# Reading a nanobody interface on oxalate decarboxylase OxdD

A single glutamate stands out on this site: an acidic side chain in a loop, beside a surface made mostly of glycine, leucine, threonine and methionine. A binder has to satisfy its charge while also covering the greasy, fairly flat patch next to it. The target is oxalate decarboxylase OxdD from Bacillota, an enzyme family that breaks oxalate down to formate and carbon dioxide. The binder is a nanobody, a single antibody domain.

Target sequence: MKTERVENMCGGEGHVIIKHILGETELNGKCGLYAEVTLEPGCTLGYHEHHGESETYYILSGEGMYDDNGNSRAVKAGDVTYTPDNCGHGLLNTGLEDLVFMALIIKE

Starting nanobody: EVQLVESGGGLVQAGGSLRLSCVASGITVKNKAFAWYRQPPGNERDWVATITNKWIAVADSVKGRFTVSRDNAKNTLYLQMNSLEPEDTATYYCWDIKRKIWGQGTLVTVSS

Predicted complex (target, then binder):
Amino acid sequence: MKTERVENMCGGEGHVIIKHILGETELNGKCGLYAEVTLEPGCTLGYHEHHGESETYYILSGEGMYDDNGNSRAVKAGDVTYTPDNCGHGLLNTGLEDLVFMALIIKE
Amino acid sequence: EVQLVESGGGLVQAGGSLRLSCVASGITVKNKAFAWYRQPPGNERDWVATITNKWIAVADSVKGRFTVSRDNAKNTLYLQMNSLEPEDTATYYCWDIKRKIWGQGTLVTVSS
């Protein structure tokens, strides 16, 4: 598994830690990403739109504020989010512990 | 050294308003990310609001009543609290997201 640290991802605050579960070969051009993602307290994955793809988050631990295509809502462990093609989303860690979630991008 | 100092707390009757200030020193507030948290008596700190260069987010429990802003010339962050309720009674802290630095807090007491 490869881990990367991305500063100000999608114009957000702080960094995003991405642990890739599958590599390019296993994704096989069908998915853009399957990764475990960590936001430290107060960090954000900035608002961004998906085009030609969809993205799902499955929250493993922590709590946050999720921007769902312009509408904010709280998320916590066990919650699932889905961003369809041509929609956007963002995520802010509102807790004092790490916010950890699985991210899956499916290509259209 | 970076310091954040909150002020503006006090006793207010329900339905009233207060504006909290967070004065930063050692850094500028322009284009940087800060958050407000509050700690009700006997409870853990709860998220209230975040302001970044591009995003402002406010907790559902205070949406429509609280707003967050900054004044770059005064190097100060503000939390405007309107329509205060007894449940808003807490010590309010400002927090530098990148540096993980808390202010010392300012107490807000809302009486019925």
């Amino acid at each position: 598994m490869k881990t990367e640290r991305v500063e100000n991802m999608c114009g957000g605050e702080g960094h995003v830690i991405i642990k890739h579960i599958l590599g390019e070969t296993e994704l096989n051009g069908k998915c853009g990403l399957y990764a475990e993602v960590t936001l430290e307290p107060g960090c954000t994955l900035g608002y961004h739109e998906h085009h030609g793809e969809s993205e799902t988050y499955y929250i493993l631990s922590g709590e946050g504020m999720y921007d769902d295509n312009g509408n904010s809502r709280a998320v916590k462990a066990g919650d699932v989010t889905y961003t369809p093609d041509n929609c956007g989303h963002g995520l802010l860690n509102t807790g004092l512990e790490d916010l950890v979630f699985m991210a899956l991008i499916i290509k259209e | 050294e970076v310091q954040l100092v909150e002020s503006g707390g006090g006793l207010v009757q329900a339905g009233g308003s207060l504006r909290l200030s967070c004065v930063a020193s050692g850094i500028t507030v322009k284009n940087k990310a800060f958050a407000w948290y509050r700690q009700p008596p006997g409870n853990e700190r709860d998220w209230v609001a975040t302001i970044t260069n591009k995003w402002i987010a406010v907790a559902d429990s205070v949406k429509g009543r609280f707003t967050v802003s900054r004044d770059n010339a005064k190097n100060t962050l503000y939390l405007q609290m309107n329509s205060l309720e007894p449940e808003d009674t807490a010590t309010y802290y400002c927090w530098d997201i990148k540096r993980k630095i808390w202010g010392q807090g300012t107490l807000v007491t809302v009486s019925s």

Numbering runs sequentially along each chain and does not follow an antibody scheme. The glutamate is the target's Glu13. Near it lie the target's Gly11, Pro41, Gly42 and Thr44; further across are Met65, Asp67, the strand from Gly90 to Asn93, and the loop from Thr94 to Leu96.

In the starting design, the binder's Ala33 and Thr52 packed against Glu13. Its Trp55 covered Thr44, Asp67, Gly90, Leu91 and Leu92, while Trp47 lay over Met65, Leu92 and Thr94. From the third binding loop (CDR3), Trp95 reached Pro41 and Ile97 reached Gly42. Framework residues Tyr37 and Trp102 covered Leu96, and Tyr37 also hydrogen-bonded to the backbone of Thr94.

Both the structures and the outcomes below were computed; nothing here has been tested at the bench. Each mutant was compared with the best design so far, called the reference, which at first was the starting nanobody.

## 1. K100L

This substitution replaced a charged CDR3 residue with a greasy one. The binder's Lys100 lay near the target's Glu40 but made only marginal contact with it.

K100L vs. the reference: much weaker, by prediction. The reference stayed as it was. The model could not place the mutant reliably, so no contacts can be read for Leu100. Losing a positive charge near an acidic residue may have hurt, although so slight a contact does not explain so large a drop.

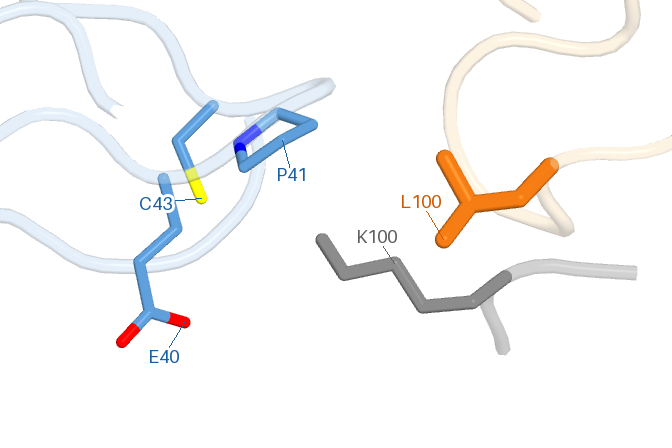
Close-up of K100L near the target's Glu40, Pro41 and Cys43, with the old side chain in gray, the new one in orange and the target's residues in blue. The close-ups each come from a single predicted structure, whose polar contacts are dashed; the text follows the consensus of the predictions, so the two can differ.

## 2. A33R

Position 33 sits in CDR1. Its small alanine packed on the target's Glu13, and the substitution put a long, positively charged side chain there.

As long as A33R was included, the binder was predicted to outbind the reference, a plain improvement. This mutant became the new reference. Arg33 packed on Gly42 and hydrogen-bonded to its backbone. Nearby, Thr52 exchanged its packing on Glu13 for a hydrogen bond, the backbone of Asn53 also hydrogen-bonded to Glu13, and Lys54 reached the backbone of Gly11. The gain probably reflects this larger set of polar contacts around the acidic loop.

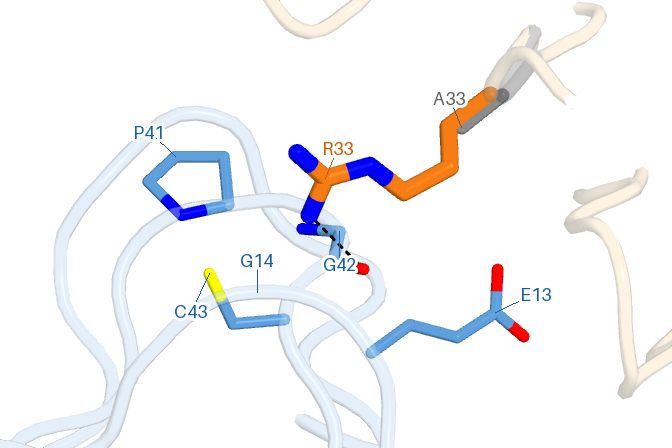
Close-up of A33R with the old binder laid onto the new pose, showing the target's Glu13, Gly14, Pro41, Gly42 and Cys43.

## 3. R33F + W55R + W95F

Three loops changed together. Arg33 held Gly42 as just described. Trp55, in CDR2, packed across Thr44, Met65, Asp67, Gly90, Leu91 and Leu92. Trp95, in CDR3, now packed on Leu96.

The model suggested that R33F + W55R + W95F left affinity for the target far lower than before. The reference was kept. No trustworthy arrangement emerged for any of the three new side chains. Arginine is a poor stand-in for a broad aromatic side chain on a largely nonpolar patch, which may have contributed, but the three effects cannot be separated.

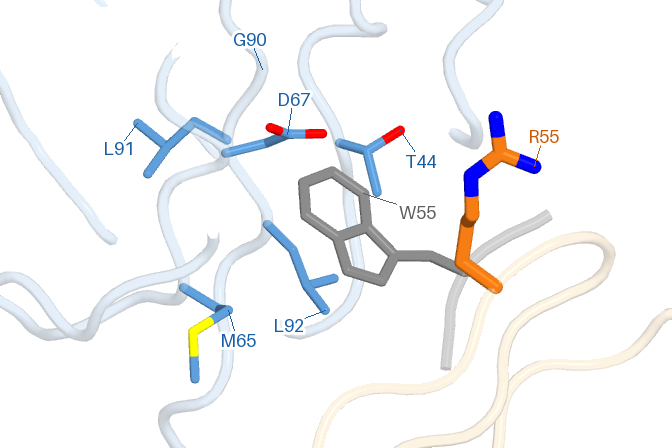
Close-up of W55R laid onto the earlier design's pose, with the target's Thr44, Met65, Asp67, Gly90, Leu91 and Leu92.

## 4. T52I + N53W + K54R

These substitutions covered three neighbors in CDR2, all facing the acidic loop. Thr52 hydrogen-bonded to Glu13, and Asn53 did so through its backbone. Lys54 packed on Glu13, bonded to it through its own backbone, and used its side chain to reach the backbone of Gly11.

The short version for T52I + N53W + K54R: much worse predicted binding. The reference did not change. The mutant's position on the target was too uncertain to show what replaced the lost contacts. Isoleucine cannot make threonine's side-chain hydrogen bond, a possible factor, but the bulky Trp53 arrived at the same time.

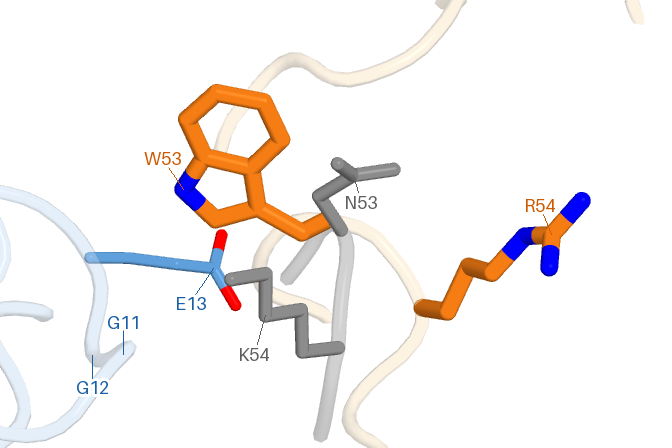
Close-up of N53W and K54R laid onto the earlier design's pose, with the target's Gly11, Gly12 and Glu13.

## 5. T52I

Here the Thr52 substitution was made alone, leaving Asn53 and Lys54 intact. The residue at stake was the one whose side chain hydrogen-bonded to Glu13.

This was the binder carrying T52I, which was predicted to underperform the reference in binding the target, and by a wide margin. The reference remained in place. Again the model gave no dependable view of the new side chain. The likely reason is the exchange of a polar group for a purely greasy one beside a charged glutamate. This single change was enough for a large predicted loss.

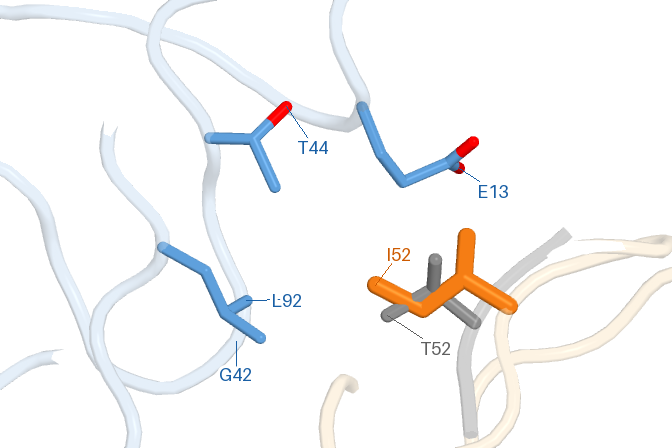
Close-up of T52I, with the target's Glu13, Gly42, Thr44 and Leu92.

## 6. R33K + A57D + V58T

Lysine kept the positive charge at position 33, where arginine had held Gly42. At the far end of CDR2, Ala57 packed on the target's Met65 and Val58 only grazed it; they became an acid and a small polar residue.

Effect on predicted affinity, R33K + A57D + V58T: strongly detrimental. The reference carried on unchanged. The new contacts could not be resolved. A negative charge beside nonpolar Met65 is a plausible source of trouble, but the combination does not show which change mattered.

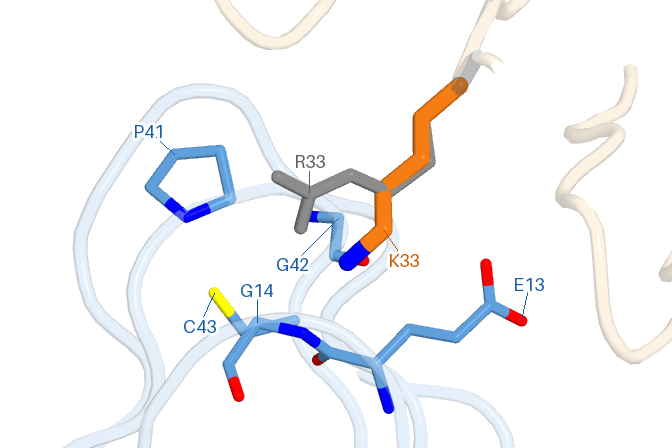
Close-up of R33K laid onto the earlier design's pose, with the target's Glu13, Gly14, Pro41, Gly42 and Cys43.

## 7. W55V + A57V + V58W

This mutant moved bulk along CDR2. Trp55, the broad cover over Thr44, Met65, Asp67 and the Gly90 to Leu92 strand, became valine. Ala57, which packed on Met65, also became valine, and Val58, at the edge of Met65, became tryptophan.

W55V + A57V + V58W vs. the reference: far weaker, according to the model. The reference was retained. With no reliable placement, the new contacts stayed unknown. Valine is nonpolar but much smaller than tryptophan, so it probably could not cover the same area; the other two changes may also have contributed.

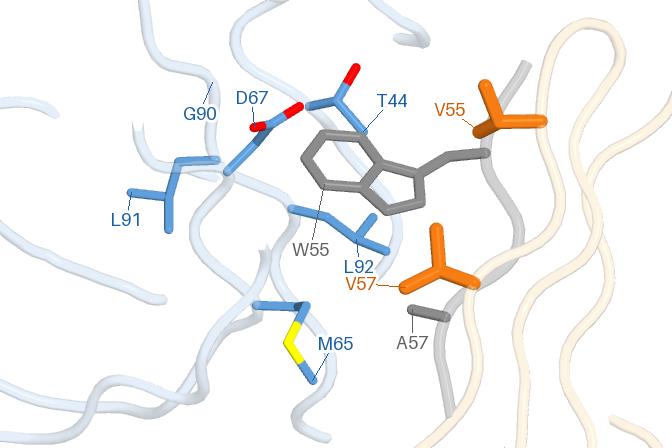
Close-up of W55V and A57V, with the target's Thr44, Met65, Asp67, Gly90, Leu91 and Leu92.

## 8. T52S + N53Y + K54R

The same CDR2 stretch changed again, this time with a hydroxyl kept at position 52. Thr52 and the backbone of Asn53 both hydrogen-bonded to Glu13, while Lys54 contacted Glu13 and the backbone of Gly11.

As long as T52S + N53Y + K54R was included, the binder was predicted to underperform the reference badly. The earlier design therefore stood. The model did not settle on one way for this mutant to bind. Serine and arginine preserve much of the original polarity and charge, so simple chemistry does not explain the result; the larger Tyr53 is one suspect.

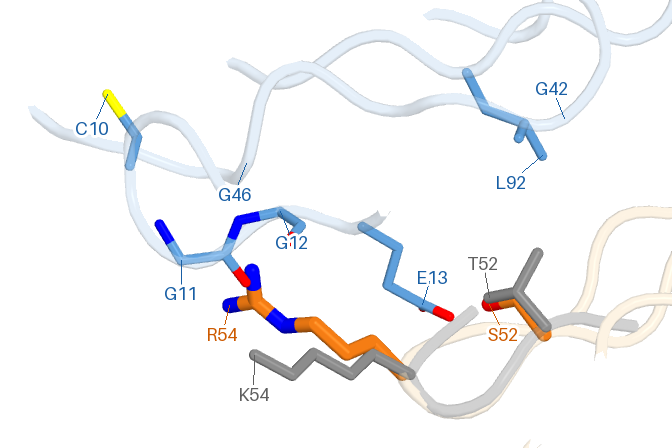
Close-up of T52S and K54R laid onto the earlier design's pose, with the target's Cys10, Gly11, Gly12, Glu13, Gly42, Gly46 and Leu92.

## 9. T52L + N53F + V58A

Two polar residues at the acidic loop became greasy, and Val58 was trimmed to alanine. Before the change, Thr52 and the Asn53 backbone each hydrogen-bonded to Glu13, while Val58 hardly met Met65.

The model suggested that T52L + N53F + V58A left affinity for the target much lower than before. The reference was not replaced. The predicted arrangement was too unsure to assign new contacts. Leucine, like isoleucine, cannot supply a side-chain hydrogen bond to Glu13, which probably contributed, although the other changes cannot be excluded.

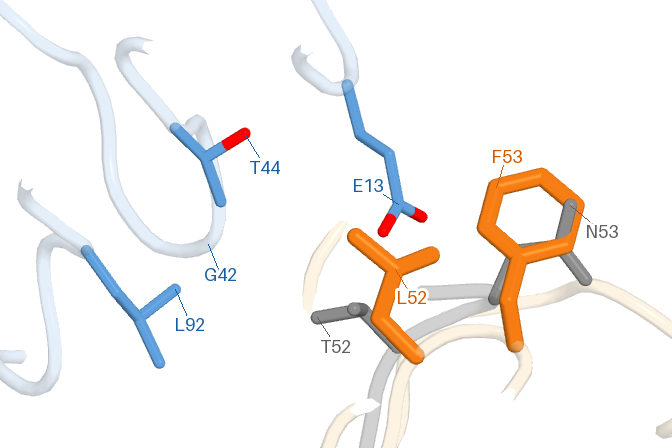
Close-up of T52L and N53F laid onto the earlier design's pose, with the target's Glu13, Gly42, Thr44 and Leu92.

## 10. K54H + A57Y + I97M

This mutant touched three separate spots. Lys54 contacted Glu13 and the Gly11 backbone, Ala57 packed on Met65, and Ile97 in CDR3 packed on Pro41 and Gly42.

The short version for K54H + A57Y + I97M: predicted binding was far worse. The reference survived. None of the replacements could be located with confidence. Tyrosine is much larger than alanine and may have crowded the surface near Met65, but nothing here isolates it from the other two substitutions.

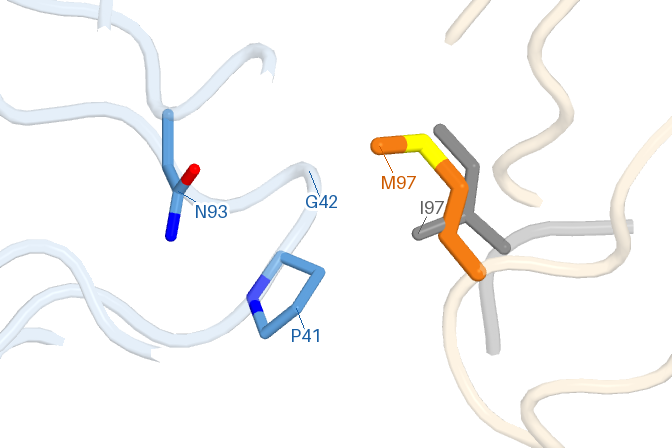
Close-up of I97M, with the target's Pro41, Gly42 and Asn93.

## 11. T50L + T52N + K54T

Thr50 packed on the target's Leu92, Thr52 hydrogen-bonded to Glu13, and Lys54 bridged Glu13 and the Gly11 backbone. The substitutions made position 50 greasier, kept position 52 polar and removed the charge at position 54.

This was the binder carrying T50L + T52N + K54T, which was predicted to match the reference in binding the target. With no clear gain, the reference was kept. Leu50 still packed on Leu92. Asn52 hydrogen-bonded to Glu13, Thr44 and the backbone of Gly42, while Thr54 made only fleeting contacts. Arg33 left the Gly42 backbone for a salt bridge with Glu13, the Asn53 side chain also bonded to Glu13, and Ala57 lost Met65. The new polar contacts probably offset those that disappeared.

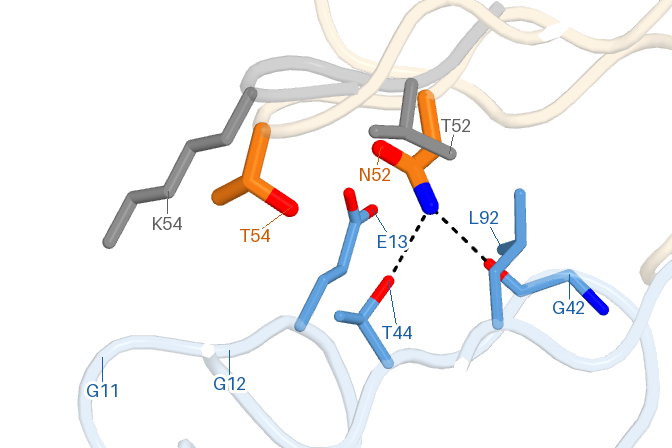
Close-up of T52N and K54T, with the target's Gly11, Gly12, Glu13, Gly42, Thr44 and Leu92.

## 12. R33S + T52M + K54N

All three changes lay around the acidic loop. Arg33 held Gly42, Thr52 hydrogen-bonded to Glu13, and Lys54 touched Glu13 and Gly11. Their replacements were small and polar, greasy, and polar but uncharged.

Effect on predicted affinity, R33S + T52M + K54N: severely detrimental. The reference was left alone. This time the contacts could be read. Ser33 packed on and hydrogen-bonded to Glu13, Met52 packed on Glu13 and Thr44, and Asn54 held nothing steadily. The Asn53 backbone bond was lost, and Trp55 withdrew from Met65 and Gly90. Lys100 gained a salt bridge with Glu40, and Trp47 packed on Leu92, evidently without making up the difference. Methionine cannot replace threonine's hydrogen bond, a likely part of the loss.

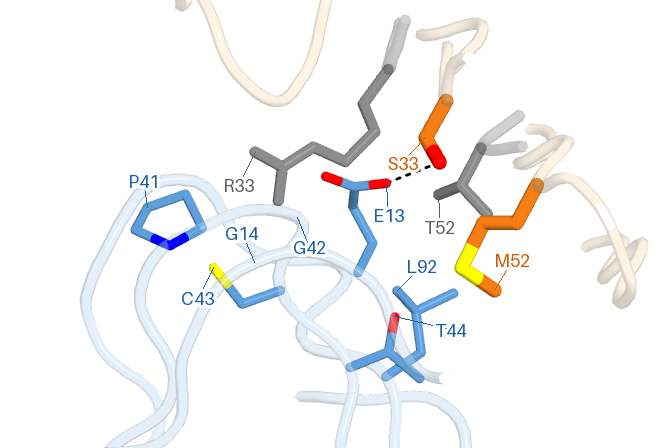
Close-up of R33S and T52M, with the target's Glu13, Gly14, Pro41, Gly42, Cys43, Thr44 and Leu92.

## 13. K54N

This substitution tested position 54 alone. Lys54 used its side chain to hydrogen-bond to the Gly11 backbone, while also packing on Glu13 and bonding to it through its own backbone.

K54N vs. the reference: equivalent, by prediction. The reference stayed with lysine. Asn54 kept both the packing and the backbone hydrogen bond to Glu13; only the reach to Gly11 was gone. That contact therefore seems dispensable, and the Glu13 contacts that remained probably explain why little changed.

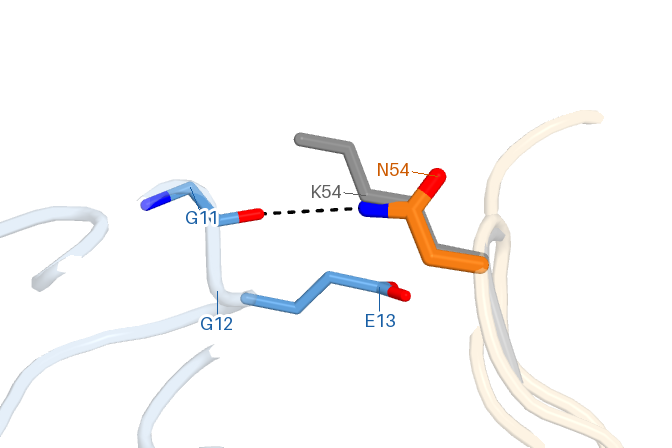
Close-up of K54N, with the target's Gly11, Gly12 and Glu13.

## 14. T50I + A57M + V58I

Three CDR2 positions became greasier or bulkier. Thr50 packed on Leu92, Ala57 packed on Met65, and Val58 sat at the margin of Met65.

As long as T50I + A57M + V58I was included, the binder was predicted to fall far short of the reference. No change was carried forward. The model gave no firm placement from which to read contacts. Extra bulk at position 57 may have disturbed the fit, but greasy residues near Leu92 and Met65 are not unsuitable in themselves, and the contacts leave the cause open.

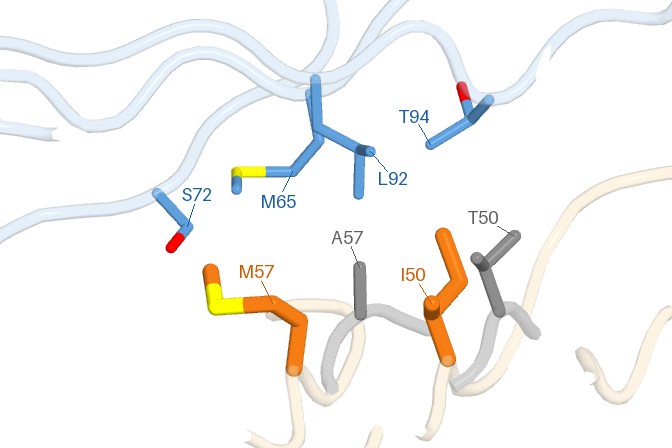
Close-up of T50I and A57M, with the target's Met65, Ser72, Leu92 and Thr94.

## 15. V29I + K30S + R33S

All three substitutions fell in CDR1. Val29 and Lys30 had no lasting contact with the target, whereas Arg33 packed on Gly42 and hydrogen-bonded to its backbone.

The model suggested that V29I + K30S + R33S left affinity for the target far lower than before. The reference persisted. Residues 29 and 30 still made no steady contact. Ser33 packed on and hydrogen-bonded to Glu13, but the bonds to Glu13 from Thr52 and from the backbones of Asn53 and Lys54 vanished. Tyr37 gained the Gly95 backbone, Arg45 packed on Leu96, and Trp47 packed on Leu92. One bond from serine probably could not repay the loss of several from CDR2.

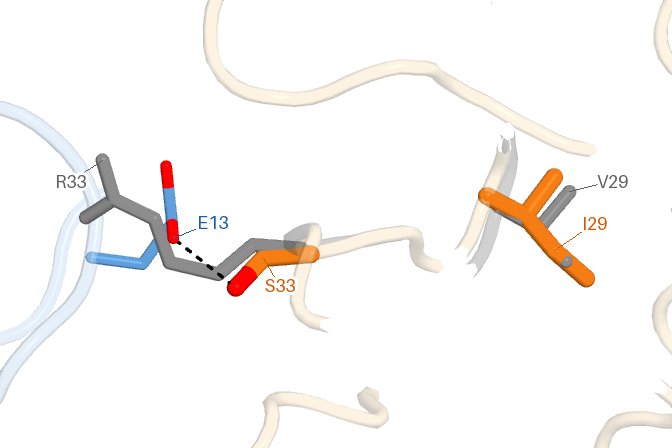
Close-up of V29I and R33S with the old binder laid onto the new pose, showing the target's Glu13.

## 16. R33A + V58Y + I97Y

Arg33 gave up its side-chain reach to Gly42 for a small alanine. Val58, at the edge of Met65, and Ile97, packed on Pro41 and Gly42, both became tyrosine.

The short version for R33A + V58Y + I97Y: much better predicted binding. This mutant became the new reference. Ala33 still packed on Gly42, and Tyr58 touched Met65 no more than valine had. Tyr97 kept Pro41 and Gly42, added packing on Thr94 and hydrogen-bonded to that residue's backbone. Lys54 lost its packing on Glu13. Tyr97's additional contacts are the clearest candidate for the gain, though the three changes came together.

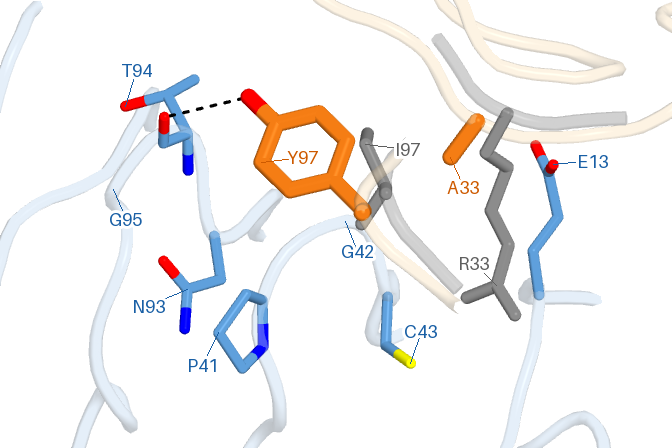
Close-up of R33A and I97Y, with the target's Glu13, Pro41, Gly42, Cys43, Asn93, Thr94 and Gly95.

## 17. Y97F

This substitution removed only the hydroxyl of Tyr97. The tyrosine packed on Pro41, Gly42 and Thr94 and hydrogen-bonded to the Thr94 backbone.

This was the binder carrying Y97F, which was predicted to underperform the reference in binding the target by a large margin. The tyrosine design remained the reference. Phe97 still packed on Pro41 and Gly42 but lost both contacts with Thr94. Farther off, the Asn53 backbone let go of Glu13 while Ala33 packed on it. Since phenylalanine keeps the ring, the missing hydroxyl and its hydrogen bond are the likely reason.

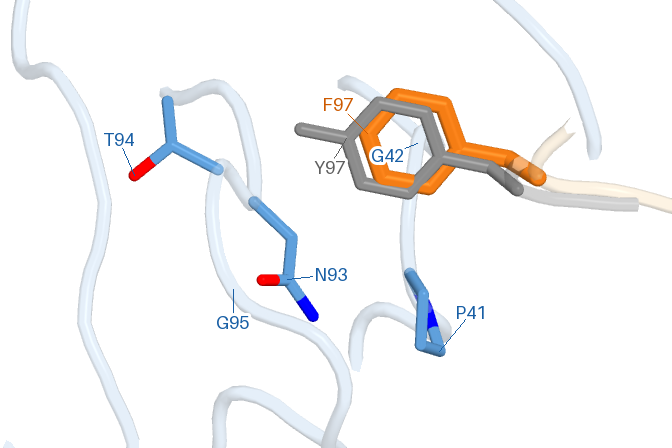
Close-up of Y97F, with the target's Pro41, Gly42, Asn93, Thr94 and Gly95.

## 18. T52H + A57L + Y97S

Thr52 hydrogen-bonded to Glu13, Ala57 packed on Met65, and Tyr97 joined Pro41, Gly42 and Thr94. They became histidine, leucine and serine.

Effect on predicted affinity, T52H + A57L + Y97S: heavily detrimental. The reference was unchanged. The model offered no contacts that could be trusted. Serine has a hydroxyl but lacks tyrosine's ring, so it probably could not cover the same surface; the shares of His52 and Leu57 remain unknown.

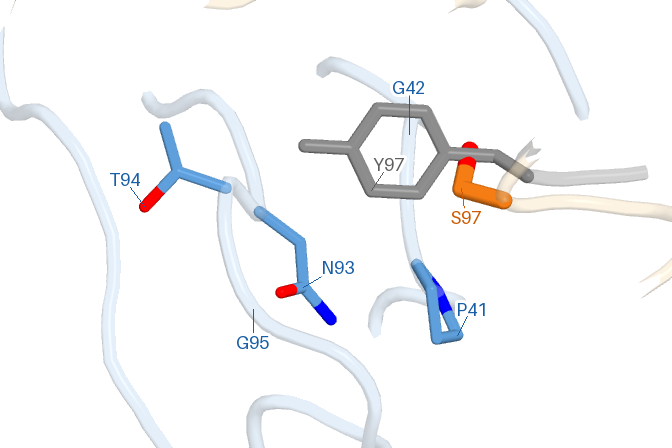
Close-up of Y97S laid onto the earlier design's pose, with the target's Pro41, Gly42, Asn93, Thr94 and Gly95.

## The best design and what this target wants

The best design was the mutant from section 16, predicted to bind far better than the starting nanobody. Because position 33 had returned to alanine, it differed from the start only by V58Y + I97Y.

Final nanobody: EVQLVESGGGLVQAGGSLRLSCVASGITVKNKAFAWYRQPPGNERDWVATITNKWIAYADSVKGRFTVSRDNAKNTLYLQMNSLEPEDTATYYCWDYKRKIWGQGTLVTVSS

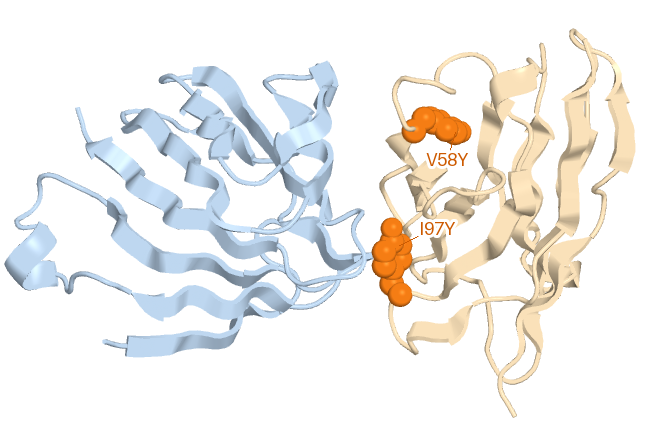
The whole final complex, with the target in pale blue, the binder in pale orange and the side chains that differ from the start as orange spheres.

The predictions favor a tyrosine at binder position 97, with a ring against the target's Pro41 and Gly42 and a hydroxyl to hydrogen-bond with the Thr94 backbone. The Y97F mutant gave the clearest evidence for that hydroxyl.

At position 52, they favor a compact polar residue that hydrogen-bonds to Glu13. Threonine served well, and asparagine was tolerated alongside two other changes. Isoleucine alone was heavily penalized, so greasy residues are best avoided here. Serine and histidine failed only in combinations, leaving their own effects unsettled.

Trp55 is worth keeping as a broad aromatic cover over Thr44, Met65 and Leu92; arginine and valine there both appeared in much weaker mutants, though never alone. Alanine at position 57 also looks prudent, since every combination that replaced it fared far worse, again without isolating its role. Position 53 touched Glu13 through its backbone, and large aromatic replacements appeared only in failing combinations.

Some positions allow more freedom. Lys54 could become asparagine at no predicted cost, and leucine at position 50 was accepted in a combination. At position 33, arginine helped the starting design, yet the best one carries alanine, so the preferred residue depends on its surroundings; serine there appeared only in losing combinations. Lys100 should stay despite its faint contact with Glu40, because replacing it with leucine alone brought a large predicted loss that the contacts do not fully explain.

Overall, the predictions favor polar contacts at Glu13, broad aromatic cover over the neighboring nonpolar surface, and a tyrosine that reaches Thr94.